Student: The target is a cytotoxin from an unclassified Candidatus Omnitrophota bacterium: MKNKKVVLSKTYEKAFARLPKEIREAAYEKIAFFLKDPSHPSLRVKKIKGTSYVWEMSVTMNYRITLQIGEDEVILRTTGTHDILRTR

The starting antibody Fv is: VH: QVQLQESGPGLVAPSQSLSITCTVSGFSLTSKIINWVRQPPGKGLEWLGMILTSGNTFYNSALKSRLSISKDNSKSQVFLKMNSLHTDDTARYYCARNLFGFLDYWGQGTTVTVSS VL: DIVLTQSPASLSASVGETVTITCRASGNISYMLAWYQQKQGKSPQLLVYYVDNLADGVPSRFSGSGSGTQYSLKINSLQPDDFGSYYCQHDVNFQFTFGGGTKLEIK

Here is the predicted structure of the unmutated complex.
Amino acid sequence: MKNKKVVLSKTYEKAFARLPKEIREAAYEKIAFFLKDPSHPSLRVKKIKGTSYVWEMSVTMNYRITLQIGEDEVILRTTGTHDILRTR
Amino acid sequence: QVQLQESGPGLVAPSQSLSITCTVSGFSLTSKIINWVRQPPGKGLEWLGMILTSGNTFYNSALKSRLSISKDNSKSQVFLKMNSLHTDDTARYYCARNLFGFLDYWGQGTTVTVSS
Amino acid sequence: DIVLTQSPASLSASVGETVTITCRASGNISYMLAWYQQKQGKSPQLLVYYVDNLADGVPSRFSGSGSGTQYSLKINSLQPDDFGSYYCQHDVNFQFTFGGGTKLEIK
């Protein structure tokens, strides 16, 4: 994770802009915290079952960010509620 | 009412360190991010860094080796320290509140002159 | 790192005119682009965020637009209070970058 560049996908950009204000603030903080300490238990980073390279990070109880973690970069794939992410 | 106010030394000698305090009111440092920005006389804005609610920091990559940002949540204060000052560090220094990657409230700024 | 280049560097215009200020990025950037207004001797103030969203209290004669590498701030029907400097800004990878500024002068 250290020295990796964060890349925003077009899908993430659109989804983030539609989040409630308080959730946008929380998401911004979680991304920053992830870059500093990706293993911290409060982030609840876990690999999504049934995918090769997709991870999930908690923003709040109901909101998540999905990630793709590569060698040189972390791609923010999308964000939203559990329900929205499940139907993608 | 959201307010931010910077307090700094005014005049500092080259090679010394700069320390500026940002005092905030109307919100808690446990819930909002603070940024530091400077503006040399007659020039544009230069971002220096930020401190997150957690205390984690990010810095302008070009200045990172000389910068330190810290805070005291209970005193509602954010601190900027810059080492190894040059005359080029003469500027007005601002603290500003971060709203989703944009700066929605700014202090009045404090002028720091680096001169022998 | 992404560089933001504003043009023009300075601009003279009359009250009632419509002006457009541009911000060009050295590479494609996200929607996380903002515009700030700084009146002489004052602190900057947020004007536009997310490319085209007006900050609270900003008159509708201001508008932002753009995508990819090219972004614009348009001011319809200039008022005396609109003269000052304008800065674009973006945030990627938690590095804030400001444009060099555009000075908007009367006449």

Tutor: Every structure and outcome here is a prediction, and none comes from a binding measurement.

Student: Numbering each chain sequentially, take VH Thr53 to Ile. I claim this mutant binds better than the starting design, our template. Agree or disagree?

Tutor: Disagree; it is predicted to bind worse. Thr53, in CDR-H2, rests against the target's Glu29 and hydrogen-bonds to it through both backbone and side chain. Isoleucine has no hydroxyl to offer that carboxylate, which may be the problem, though the mutant's pose is too uncertain to tell.

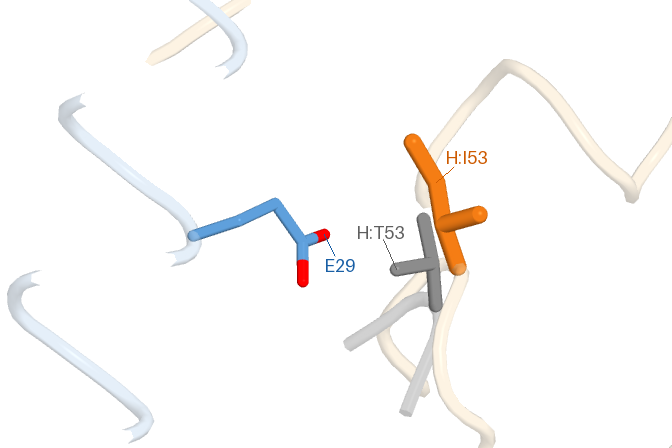
VH Thr53 to Ile beside target Glu29, with the old side chain gray, the new one orange and target residues blue. Dashes in these pictures mark polar contacts in a single prediction; only those that persist from model to model count as bonds in the text.

Student: I need a binder at least as good as the template. Does VH Asn56 to Lys clear that bar?

Tutor: No, it is predicted to fall short. Asn56, also in CDR-H2, only grazes the target's Phe33. The mutant has no reliable pose, but a positive charge may be unwelcome near the target's Lys36, even with Asp37 next door.

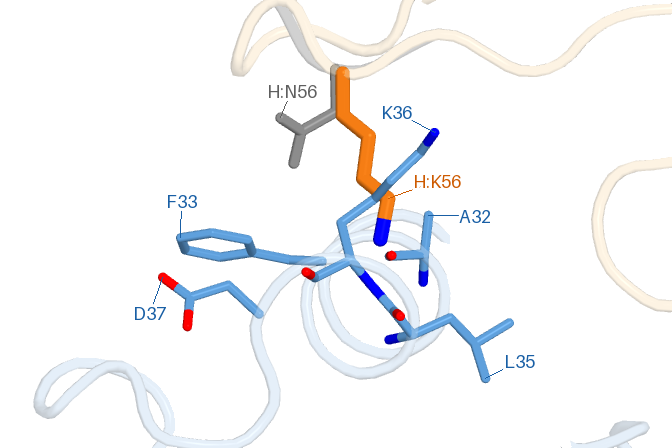
VH Asn56 to Lys, overlaid on the template's pose, with target Ala32, Phe33, Leu35, Lys36 and Asp37.

Student: Does VH Leu99 to Trp lose or gain affinity?

Tutor: It loses predicted affinity. Leu99 in CDR-H3 lightly brushes the target's Lys21 and Glu25. Tryptophan may be too bulky there, but without a trustworthy pose that remains a guess.

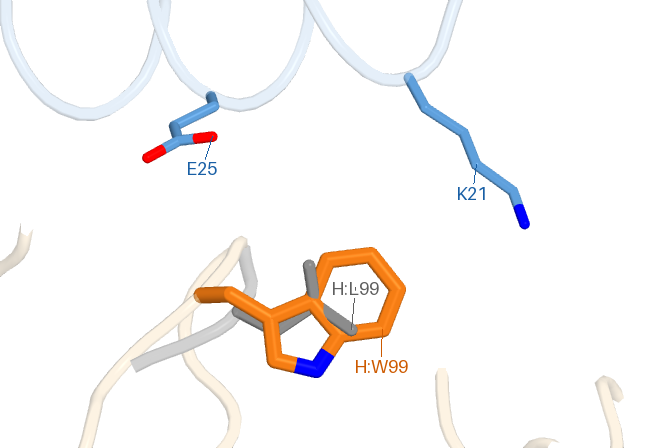
VH Leu99 to Trp near target Lys21 and Glu25.

Student: Rate VL Ser30 to Thr as positive, negative or null for affinity.

Tutor: Null, most likely, by the prediction. Ser30 in CDR-L1 lies against the target's Leu8 and Glu13. Threonine keeps Leu8 and loses Glu13, while VL Asp91 gains packing against the target's Tyr28. These changes may cancel, and the template keeps serine.

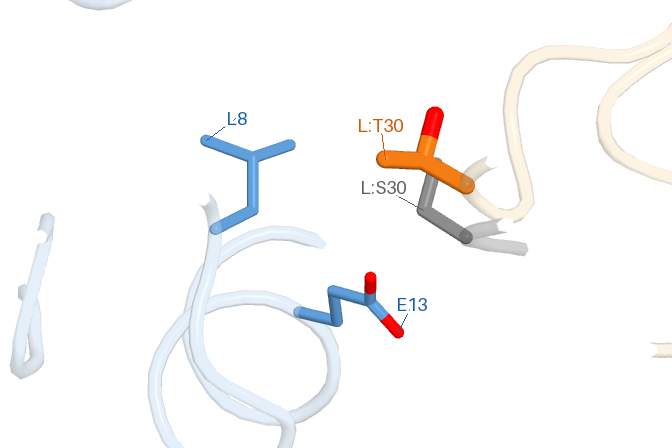
VL Ser30 to Thr with target Leu8 and Glu13.

Student: My claim is that VH Gly101 to Leu improves on the template. Do you agree?

Tutor: I disagree; computed binding is weaker. Gly101 in CDR-H3 just reaches the target's Tyr28, and the mutant cannot be placed with confidence. Leucine may crowd that ring, or the loop may need glycine's backbone freedom.

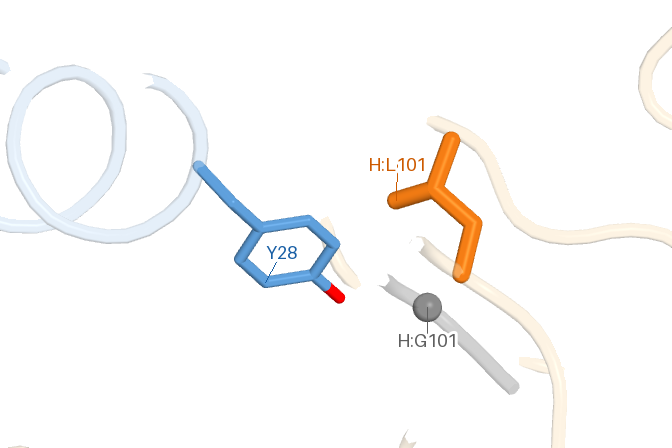
VH Gly101 to Leu next to target Tyr28.

Student: Is VL Phe94 to Ile at least as good as the template?

Tutor: Yes, it roughly matches it in the prediction. Phe94 in CDR-L3 covers a hydrophobic patch on a target helix, made of Tyr28, Ile31, Ala32 and Leu35. Isoleucine retains only Tyr28 and Ala32, and VL Ser30 slips off the target's Glu13. Partial cover of the patch seems sufficient, but with no gain, phenylalanine stays.

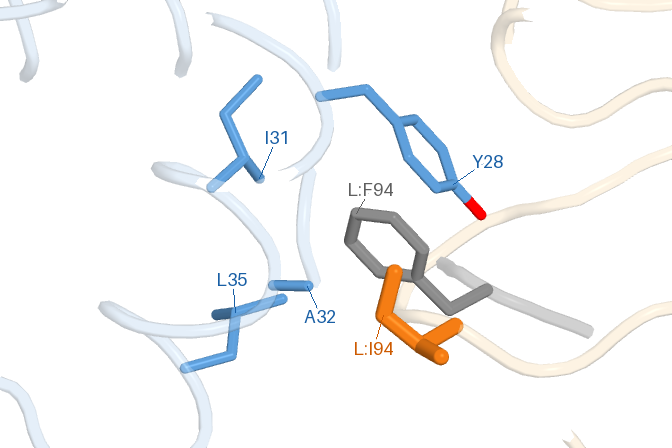
VL Phe94 to Ile with target Tyr28, Ile31, Ala32 and Leu35.

Student: And does VL Phe94 to Ser gain affinity or lose it?

Tutor: It is expected to lose affinity. Phenylalanine's seat on that patch gives way to an uncertain pose. Since isoleucine is tolerated and small, polar serine is not, the position probably needs hydrophobic bulk, though not necessarily a ring.

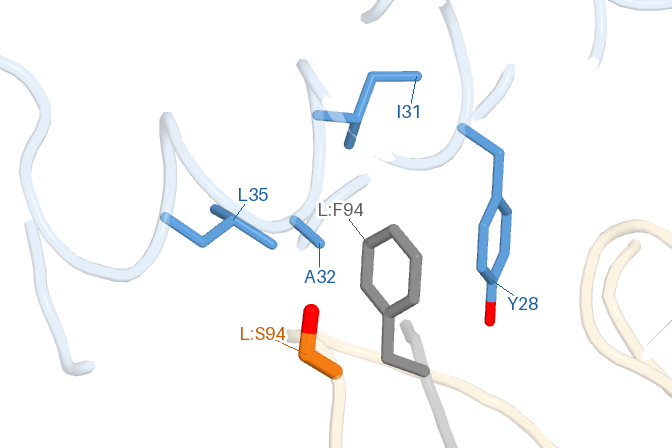
VL Phe94 to Ser with target Tyr28, Ile31, Ala32 and Leu35.

Student: Is VH Phe58 to Leu positive, negative or null?

Tutor: Negative, the prediction suggests. Phe58 in CDR-H2 leans on the target's Ala32 and Lys36, and no dependable pose emerges with leucine. A broad, flat ring may fit along a lysine side chain better than a smaller, branched group does.

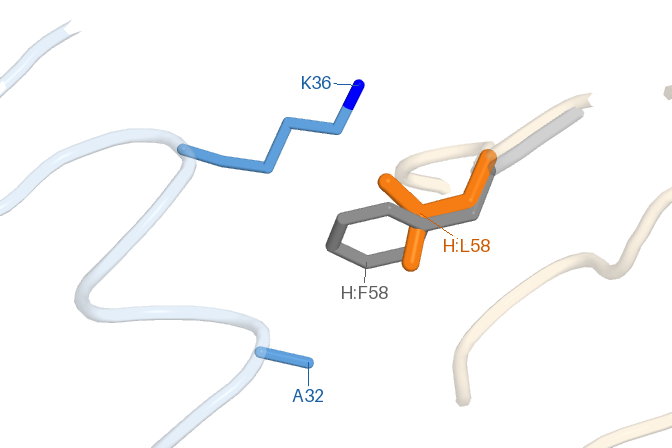
VH Phe58 to Leu, overlaid on the template's pose, with target Ala32 and Lys36.

Student: Suppose I say VH Asp104 to Glu makes a better binder. Agree or disagree?

Tutor: Agree, it is predicted to bind better. This CDR-H3 replacement keeps the charge and lengthens the side chain by a methylene. Neither residue holds a steady contact with the target, so the contacts don't explain the gain. The mutant becomes the template.

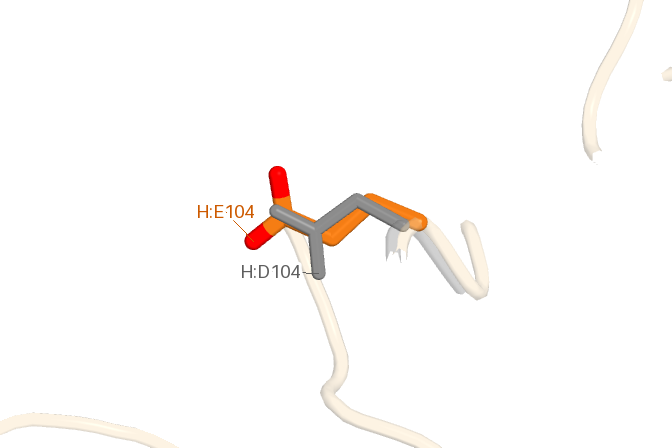
VH Asp104 to Glu, with no target residue close enough to be drawn.

Student: Does VH Asn56 to Tyr meet the bar this template sets?

Tutor: Yes, and it is predicted to surpass it. Asparagine only skims the target's Phe33 and Lys36. Tyrosine settles against both and reaches Asp37, in the loop after the helix, with a hydrogen bond. An uncharged ring with a polar tip seems to suit this mixed surface in a way lysine does not. Tyr56 joins Glu104 in the template.

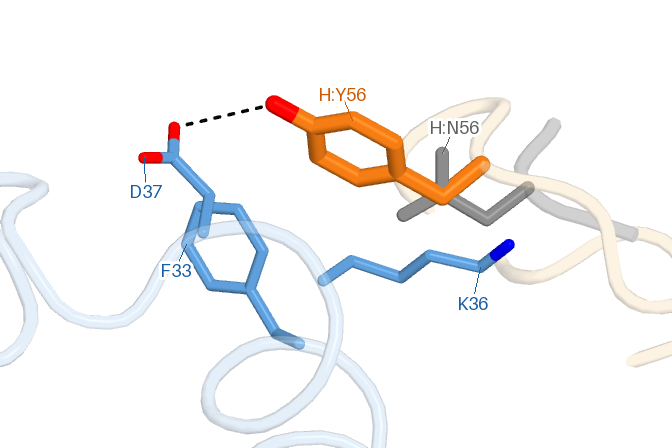
VH Asn56 to Tyr with target Phe33, Lys36 and Asp37.

Student: Which way does affinity go with VH Asn98 to Asp?

Tutor: It falls sharply in the prediction. Asn98 in CDR-H3 sits against the target's Tyr28, and the mutant has no credible pose. The two side chains are nearly the same shape, so I suspect the cost of burying a negative charge, or the loss of the amide as a hydrogen-bond donor.

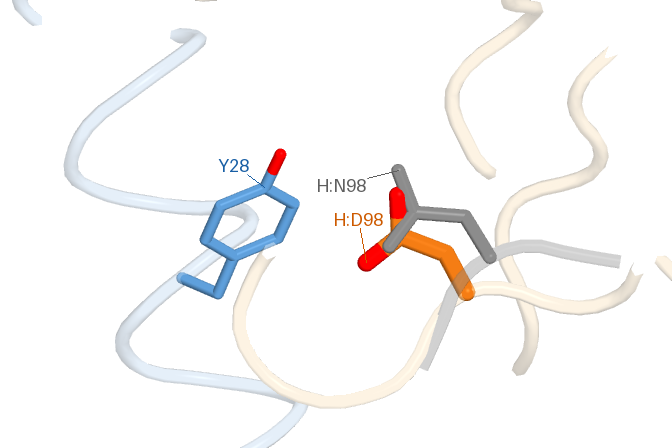
VH Asn98 to Asp beside target Tyr28.

Student: How do you rate VL Asn53 to Glu: positive, negative or null?

Tutor: Strongly positive, as computed. Asn53 in CDR-L2 has no lasting target contact, whereas glutamate forms a salt bridge with the target's Arg24. VH Glu104 now pairs with the target's Lys21 too, and VL Tyr50 gains a hydrogen bond to the backbone of Glu13 and contact with Ala17. VH Leu52 loses touch with Glu29. Matching the target's positive charges plausibly drives the gain, helped by the neighboring adjustments. The template takes on Glu53.

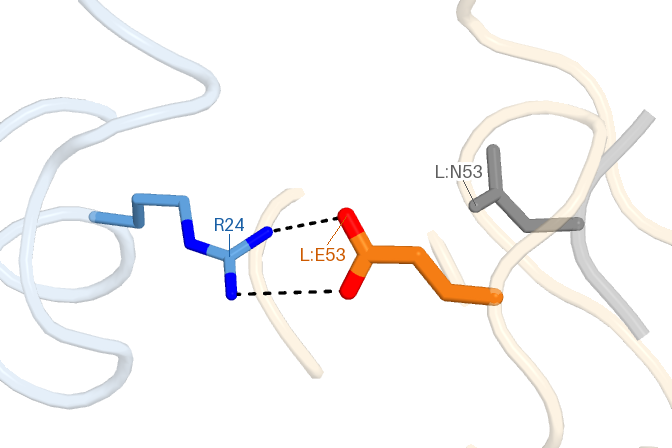
VL Asn53 to Glu with target Arg24.

Student: I claim VH Thr53 to Arg beats this template. Agree or disagree?

Tutor: Disagree; modelled binding is worse. Arginine keeps the backbone bond and packing with the target's Glu29 and swaps threonine's side-chain hydrogen bond for a salt bridge. VH Leu52 and Ser54 also gain contact with Glu29. But VH Glu104 loses its bridge to Lys21, and VL Ser30 loses its contact with Leu8 and its hydrogen bond to Glu13. The long side chain may shift the whole Fv, costing more elsewhere than it gains locally.

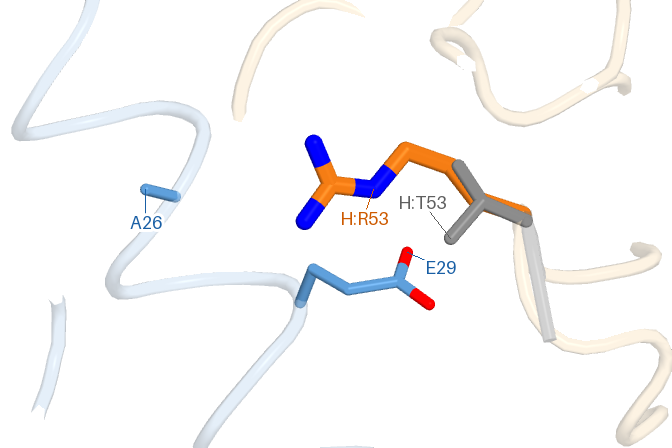
VH Thr53 to Arg with target Ala26 and Glu29.

Student: Does VL Tyr31 to Arg at least equal the template?

Tutor: Yes, it is predicted to be about level. Tyr31 in CDR-L1 rests on the target's Glu13, while arginine makes only glancing contact and no salt bridge. An opposite charge nearby does not guarantee a pairing. Tyrosine stays.

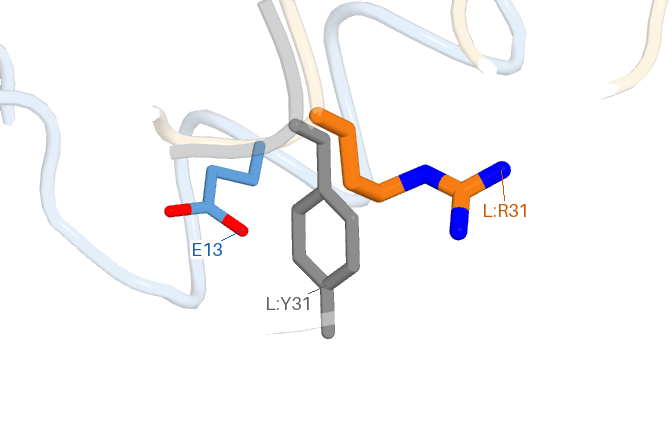
VL Tyr31 to Arg near target Glu13.

Student: Is affinity lost or gained with VH Thr53 to Ser?

Tutor: Neither, by the prediction. Serine preserves the backbone and side-chain hydrogen bonds to the target's Glu29 but gives up threonine's packing. VL Tyr31 also loses contact with the target's Glu13, and VL Tyr50 its bond to that backbone. Taken with isoleucine and arginine, this suggests that a small side chain with a hydroxyl is what matters. The template keeps threonine.

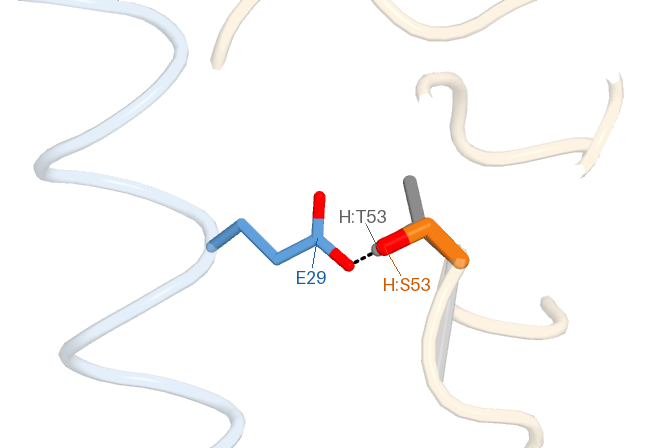
VH Thr53 to Ser beside target Glu29.

Student: Rate VL Val92 to Ile as positive, negative or null.

Tutor: Most likely null for predicted affinity. Val92 in CDR-L3 makes no stable contact, and isoleucine only just reaches Val6 on a target strand, probably burying too little to matter. Valine stays.

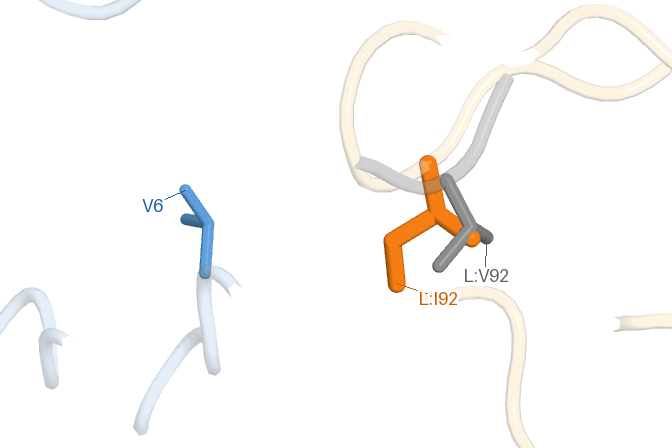
VL Val92 to Ile near target Val6.

Student: Which design is best overall?

Tutor: The one carrying VH Asn56 to Tyr, VH Asp104 to Glu and VL Asn53 to Glu. It has a confidently modelled interface and is predicted to bind far better than the start. Its sequence is: VH: QVQLQESGPGLVAPSQSLSITCTVSGFSLTSKIINWVRQPPGKGLEWLGMILTSGYTFYNSALKSRLSISKDNSKSQVFLKMNSLHTDDTARYYCARNLFGFLEYWGQGTTVTVSS VL: DIVLTQSPASLSASVGETVTITCRASGNISYMLAWYQQKQGKSPQLLVYYVDELADGVPSRFSGSGSGTQYSLKINSLQPDDFGSYYCQHDVNFQFTFGGGTKLEIK

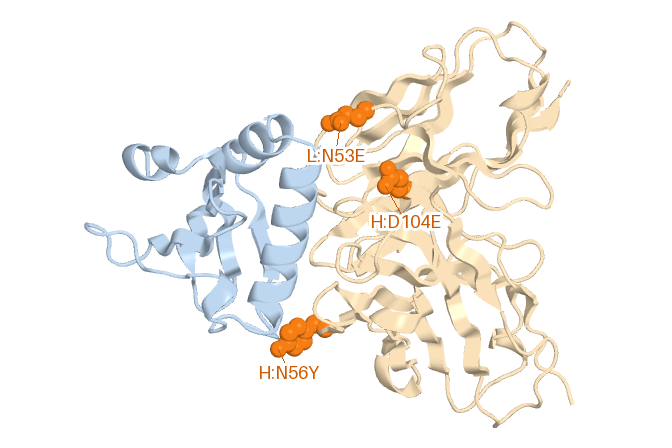
The whole final complex, with the target pale blue, the binder pale orange and the side chains that differ from the start as orange spheres.

Student: So what does this target want from a binder?

Tutor: The predictions favor a binder that follows the target's helix from Lys21 to Lys36. Around Tyr28 and Ala32, they favor hydrophobic bulk at VL 94, whether phenylalanine or isoleucine, a ring at VH 58, neutral asparagine at VH 98 and glycine at VH 101. Glu29 is best met by threonine or serine at VH 53, and the surface of Phe33, Lys36 and Asp37 by tyrosine at VH 56. Glutamates at VL 53 and VH 104 complement Arg24 and Lys21, though the latter also sits near the like charge of the target's Glu25.

Other modelled contacts are untested by replacement. VH Lys32 pairs with Glu25, VH Phe100 lies across Phe16, Arg24, Glu25 and Tyr28, VL Asp91 hydrogen-bonds to Tyr28, and VL Asn93 to the backbone of Val6.

The replacements tried at VL 30, 31 and 92 make little predicted difference. The predictions disfavor isoleucine or arginine at VH 53, lysine at VH 56, leucine at VH 58, extra bulk at VH 99 or 101, serine at VL 94 and, above all, aspartate at VH 98.